# Mutating a nanobody against NrdH-redoxin

The target is NrdH-redoxin from Clostridium: MVKVYSTPTCPWCVKAKSYLKSQNIEFEDLNVQEDLKAREEMLNLSKQSGVPVINVDGNIVVGFDKPAIDNLLLNK

The starting nanobody, numbered sequentially, is: EVQLVESGGGLVQAGGSLRLSCAASGSISGIYGMGWYRQAPGKQRVVVASIGLDFLTFYSNSVKGRFTISRDNAKNTVYLQMNSLKPEDTAVYYCWLKDFDLNEYWGQGTQVTVSS

The predicted pose of the binder on its target:
Amino acid sequence: MVKVYSTPTCPWCVKAKSYLKSQNIEFEDLNVQEDLKAREEMLNLSKQSGVPVINVDGNIVVGFDKPAIDNLLLNK
Amino acid sequence: EVQLVESGGGLVQAGGSLRLSCAASGSISGIYGMGWYRQAPGKQRVVVASIGLDFLTFYSNSVKGRFTISRDNAKNTVYLQMNSLKPEDTAVYYCWLKDFDLNEYWGQGTQVTVSS
Repeated sequence: MVKVYSTPTCPWCVKAKSYLKSQNIEFEDLNVQEDLKAREEMLNLSKQSGVPVINVDGNIVVGFDKPAIDNLLLNK
Repeated sequence: EVQLVESGGGLVQAGGSLRLSCAASGSISGIYGMGWYRQAPGKQRVVVASIGLDFLTFYSNSVKGRFTISRDNAKNTVYLQMNSLKPEDTAVYYCWLKDFDLNEYWGQGTQVTVSS
């Protein structure tokens, strides 16, 4: 299960989601600006407040770190 | 290159206040986040507070309600207002910046000492 914590105005959030879509990866798009539960989840998991944050089956990627995302997806 | 210059540390009595500043200079392409970490003697460096591009903030439970992080985008400067200081807040405080290329930068550290 892949979750993407983002805000609507974040350009790198858009890039991260577009990349996942291009790889046919399903994900939950969690808007931390509007969804307070998702916001608290992101903050607790990542211990910081920047976006995007990408959760790949419990593995937290801070920022759009394409090499890290690729590595996690290949290990599945 | 990004350089972080910290100021505002010092010695203060319990219950007192300090305001830390950290100015970022150099070739800053984009700021993913800025914040403050601290390291007490014999302990690991731990997060105190961070602030993101959209001004979303994070505070560790030990400082919630007492510390306030803020950012001045025009000056690429982050501030930490520390109120109601306790002896357990004594530590070296480090400024932290992560850019959108995922590079991390650390300041030199500024000592905060809170006496009882």

Every structure and outcome described here is computed, and none has been confirmed by experiment.

## 1. Binder positions 50, 52 and 56

For the CDR2 variant S50->R, G52->M, L56->F, binding probably deteriorates. All three side chains grow, but neither design docks convincingly, so contacts offer no explanation. The starting design remains the parent sequence.

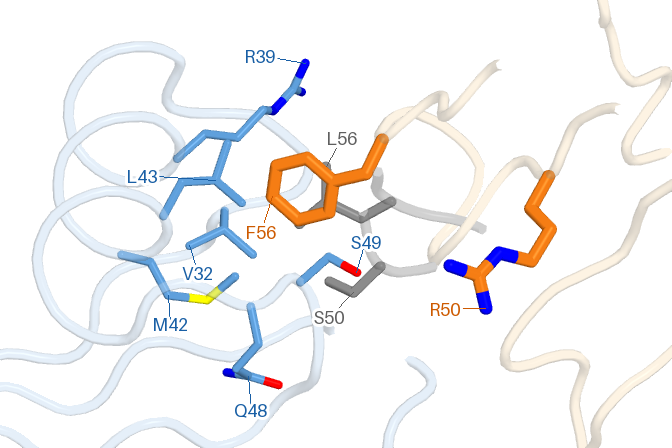
L56->F and S50->R near target R39, L43 and S49, with old side chains gray, new ones orange and target residues blue. These views use one predicted model apiece and draw its polar contacts as dashes; the description keeps to bonds found in a majority of the models.

## 2. Binder positions 52, 58 and 100

With G52->T, F58->M and F100->W, the binder is predicted to end up binding worse. Its placement on the target stays uncertain, leaving the cause unknown.

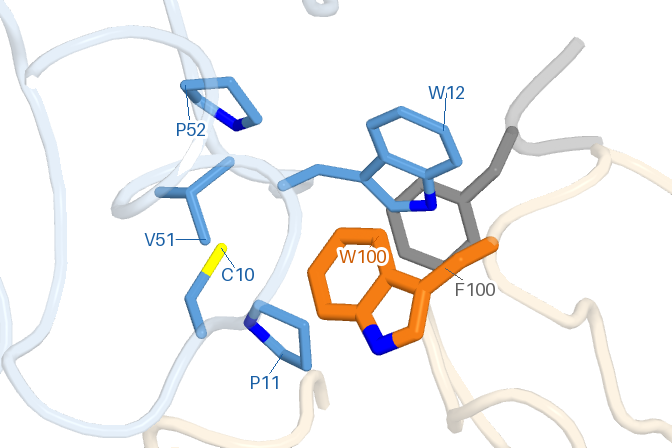
F100->W near target C10, P11 and W12.

## 3. Binder positions 52, 54, 58 and 98

Combining G52->A, D54->T, F58->G and K98->R seems, by prediction, to hurt binding. Again there is no reliable complex to interpret, and the parent sequence stands.

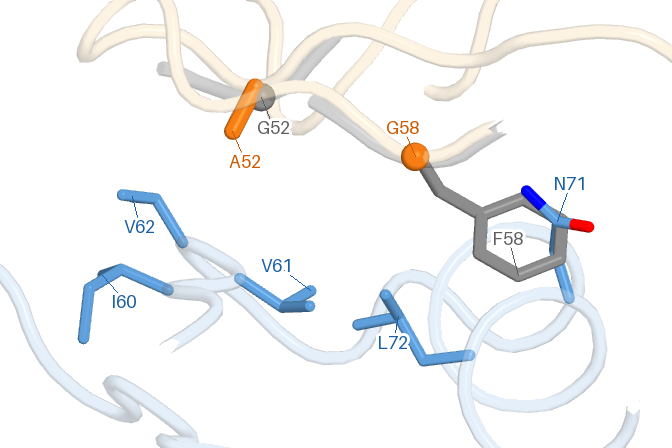
F58->G and G52->A near target I60, V61 and V62, with the old binder laid onto the new pose.

## 4. Binder positions 33 and 58

Under G33->A and F58->Y, predicted affinity goes up. A defined interface emerges: A33 in CDR1 grazes target Q48 and G50, while Y58 in CDR2 rests against target L43, K47 and Q48. Tyrosine plausibly suits this partly greasy, partly polar patch, although either mutation could be responsible. This variant becomes the parent sequence.

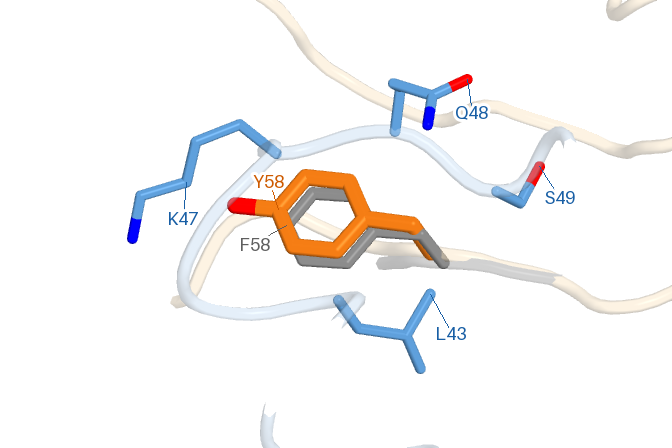
F58->Y beside target L43, K47 and Q48.

## 5. Binder positions 50 and 100

The S50->N, F100->Y variant and the parent sequence are expected to bind about equally. Like serine, N50 lies against target Q48 and hydrogen-bonds to target S49. In CDR3, Y100 keeps an aromatic ring on target W12. These conservative mutations preserve the contacts and are not adopted here.

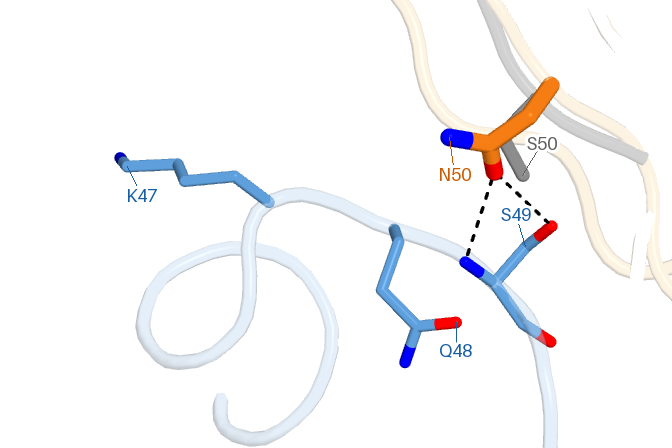
S50->N beside target K47, Q48 and S49.

## 6. Binder positions 31, 34, 50 and 100

The set I31->V, M34->I, S50->N, F100->Y outperforms the parent sequence in predicted binding. The last two mutations made little difference by themselves, which implicates the CDR1 pair. Neither V31 nor I34 consistently touches the target, so the benefit may be indirect, perhaps through positioning binder Y32 between them. All four are carried forward.

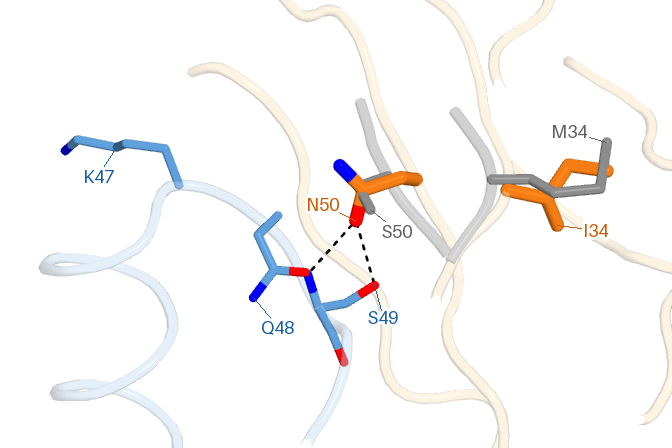
S50->N and M34->I, with target K47, Q48 and S49.

## 7. Binder positions 53, 57, 98 and 100

For the L53->F, T57->S, K98->H, Y100->E variant, binding probably deteriorates sharply. The model can no longer place the binder reliably. Previously, K98 lay against target V62 and Y100 against target W12, whereas L53 and T57 made only glancing contact. Exchanging an aromatic ring for a charge beside tryptophan is a plausible, unisolated cause.

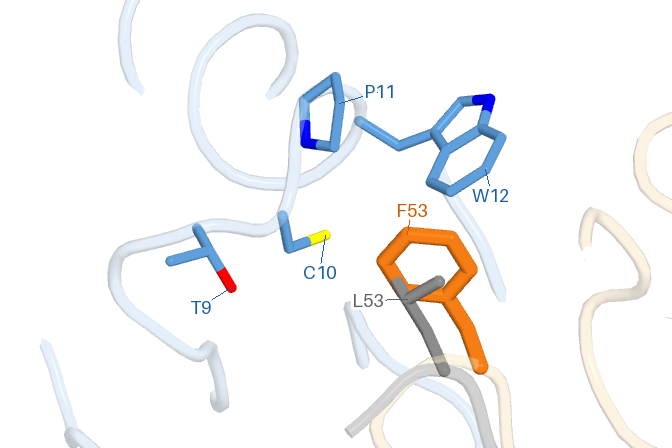
L53->F near target T9, C10, P11 and W12.

## 8. Binder positions 32, 53 and 58

As for Y32->F, L53->F and Y58->W, the binder ends up with weaker modelled binding. F32 retains tyrosine's packing but, lacking a hydroxyl, loses the hydrogen bonds to the backbone of target G50, P52 and G63. That loss may outweigh F53 settling against target C10 and P11. W58 meets the same residues as Y58.

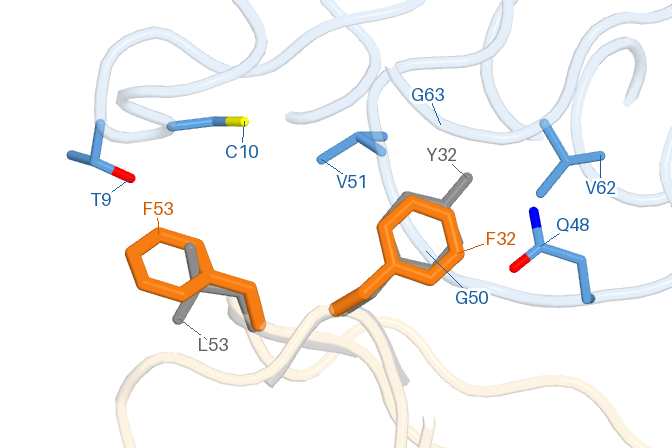
Y32->F and L53->F with target C10, G50, V51 and G63.

## 9. Binder positions 53 and 56

The pair L53->F, L56->V appears in the prediction to hurt binding. F53 only brushes target T9 and C10, and V56 keeps leucine's contacts with target R39 and S49. Such small changes do not explain the decline, and the parent sequence is retained.

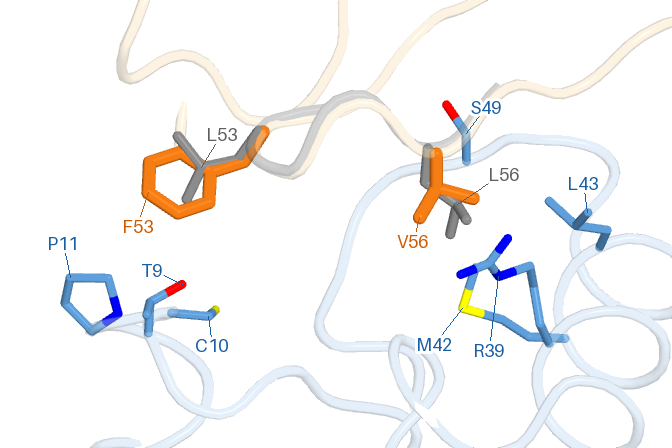
L56->V and L53->F with target T9, C10, R39 and S49.

## 10. Binder positions 53, 55 and 56

Under L53->F, F55->D and L56->V, predicted affinity rises greatly. F53 now nestles among target T7, V32, R39, M42 and V51, a largely hydrophobic site suited to its ring, and forms a backbone-to-backbone hydrogen bond with target S49. V56 adds target L43, and N50 trades one bond to target S49 for one to the backbone of target K47.

Only F55->D separates this variant from the previous one, yet neither residue at 55 makes lasting target contact. Aspartate may favor a loop shape that lets F53 seat itself. The variant becomes the parent sequence.

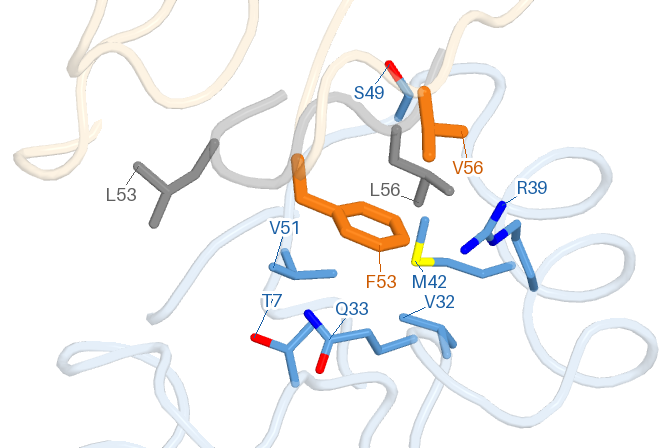
L53->F and L56->V with target T7, V32, R39, M42 and V51.

## 11. Binder positions 50, 100 and 102

Against the parent sequence, the N50->H, Y100->W, L102->Q variant is predicted to bind far more weakly. No dependable complex remains. Histidine may fit poorly where N50 bonded to target K47 and S49, and glutamine is more polar than the leucine that lay on target G63 and D65, but the effects cannot be separated.

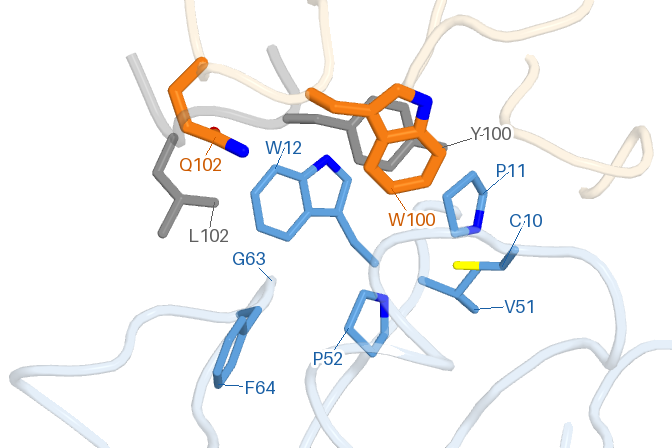
Y100->W and L102->Q with target W12, G63 and F64.

## 12. Binder positions 33, 50, 56 and 58

The set A33->G, N50->S, V56->L, Y58->F, which restores four starting residues, falls far below the parent sequence in computed binding. L56 and F58 keep their partners, but G33 loses touch with the target, S50 forms none of asparagine's hydrogen bonds, and F53 loses target R39. Serine sufficed earlier, so asparagine may matter more once CDR2 has rearranged.

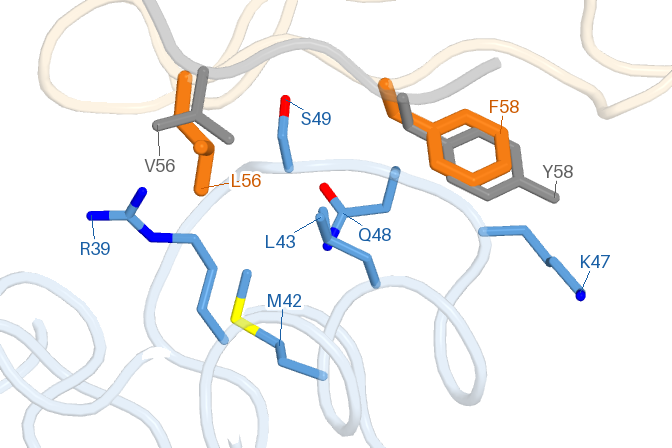
V56->L and Y58->F with target R39, L43, K47 and Q48.

## 13. Binder positions 32, 50 and 54

For the Y32->W, N50->H, D54->E variant, binding probably deteriorates severely. Docking becomes uncertain. Each original side chain made hydrogen bonds, D54 with target Q33, and the larger replacements may be unable to reproduce their geometry.

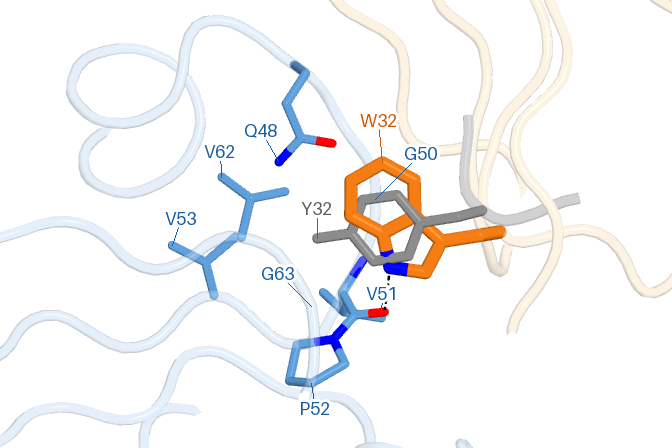
Y32->W with target G50, V51, P52 and G63.

## 14. Binder positions 56 and 58

With V56->I and Y58->S, the binder is expected to end up binding much worse. I56 loses target L43, and the small S58 gives up target K47 and Q48. Binder G52 loses its bond to target S49, N50 loses target K47, and F53 shifts from target T7 toward C10. New hydrogen bonds, including S58 to target S49 and D54 to target T7, apparently cannot compensate.

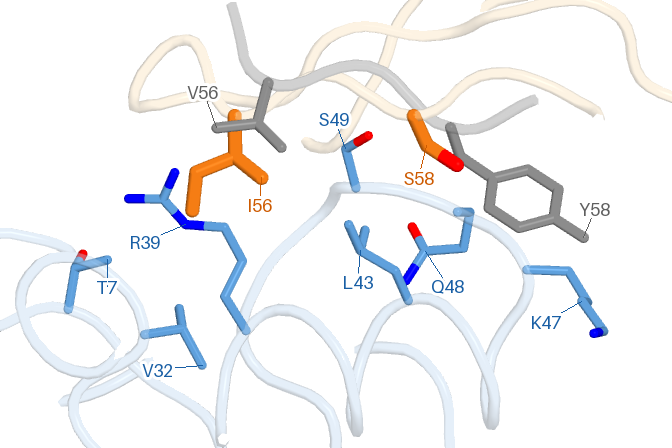
V56->I and Y58->S with target R39, L43, K47 and Q48.

## 15. Binder positions 50, 52 and 54

Together, N50->D, G52->E and D54->L seem to hurt predicted binding badly. The model finds no trustworthy arrangement. Binder G52 had a backbone bond to target S49, where glutamate might crowd the loop, and leucine cannot replace aspartate's bond to target Q33.

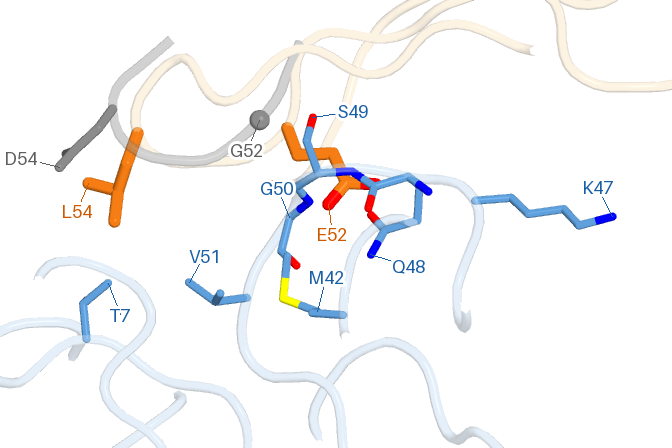
D54->L and G52->E near target T7, S49 and V51, with the variant laid onto the earlier design's pose.

## 16. Binder positions 32, 54, 57 and 100

Under Y32->L, D54->S, T57->Y and Y100->W, modelled affinity drops steeply. L32 touches only target G50, forfeiting tyrosine's broad packing and hydrogen bonds, which is a likely contributor. S54 bonds to target T7 instead of Q33, and F53 slides from target T7 and V32 toward C10 and P11. W100 adds target C10, while Y57 stays peripheral.

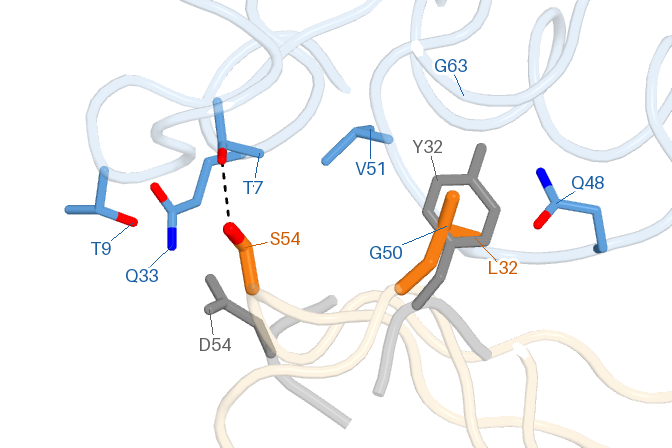
Y32->L and D54->S with target T7, Q33, G50 and G63.

## 17. Binder positions 33 and 101

Relative to the parent sequence, the A33->V, D101->H variant is predicted to bind more tightly. H101 packs against target W12, which aspartate only skimmed, plausibly because a ring suits the indole surface. V33 adds a light contact with target S49, and Y32 gains packing on target P52, although V56 loses packing on target S49 and K98 on target V62. Both mutations are kept, with their shares of the gain unresolved.

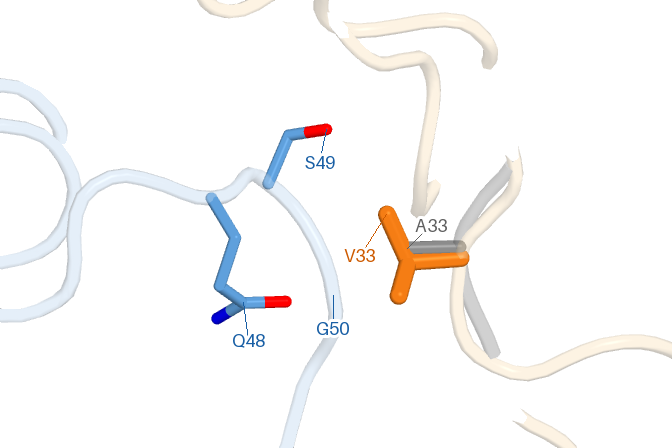
A33->V beside target Q48, S49 and G50.

## 18. Binder positions 50, 53, 54 and 102

The set N50->W, F53->W, D54->G, L102->N greatly underperforms the parent sequence in predicted binding. Four interface residues change, and the complex becomes ill-defined. Tryptophan may be too bulky at 50 or 53, and glycine has no side chain to offer target Q33.

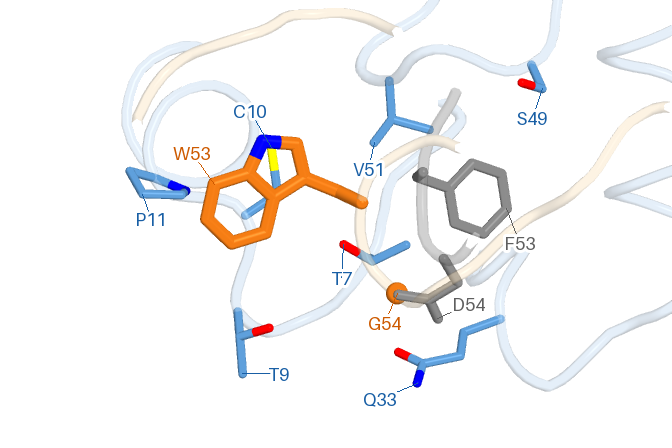
F53->W and D54->G with target T7, Q33, S49 and V51.

## What the predictions favor

Variant 17 is the best design overall, with a confidently modelled interface and far better predicted binding than the start: EVQLVESGGGLVQAGGSLRLSCAASGSISGVYVIGWYRQAPGKQRVVVANIGFDDVTYYSNSVKGRFTISRDNAKNTVYLQMNSLKPEDTAVYYCWLKDYHLNEYWGQGTQVTVSS

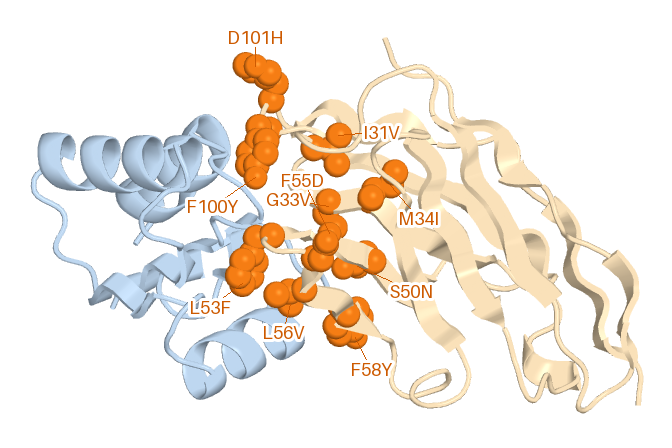
The final complex, with the target pale blue, the binder pale orange and side chains that differ from the start as orange spheres.

The predictions favor a binder that grips the target loop from K47 to P52. Binder Y32 supplies both a ring and a hydroxyl, bonding to the backbone of target G50, P52 and G63. Binder N50 bonds to target K47 and S49, while the backbones of G52, F53 and V56 also engage target S49.

Around this polar core, the models prefer binder F53 among target T7, V32, M42 and V51, assisted indirectly by D55. Binder D54 provides a short polar link to target Q33, and compact V56 and aromatic Y58 cover target L43 and its neighbors. In CDR3, the rings of Y100 and H101 pack on target W12, and L102 rests on target G63 and D65.

The models argue against replacing binder Y32 or G52, adding bulk at 50, removing the ring at 58, or placing an acid at 100. These cautions are inferences, since each comes from variants carrying several mutations.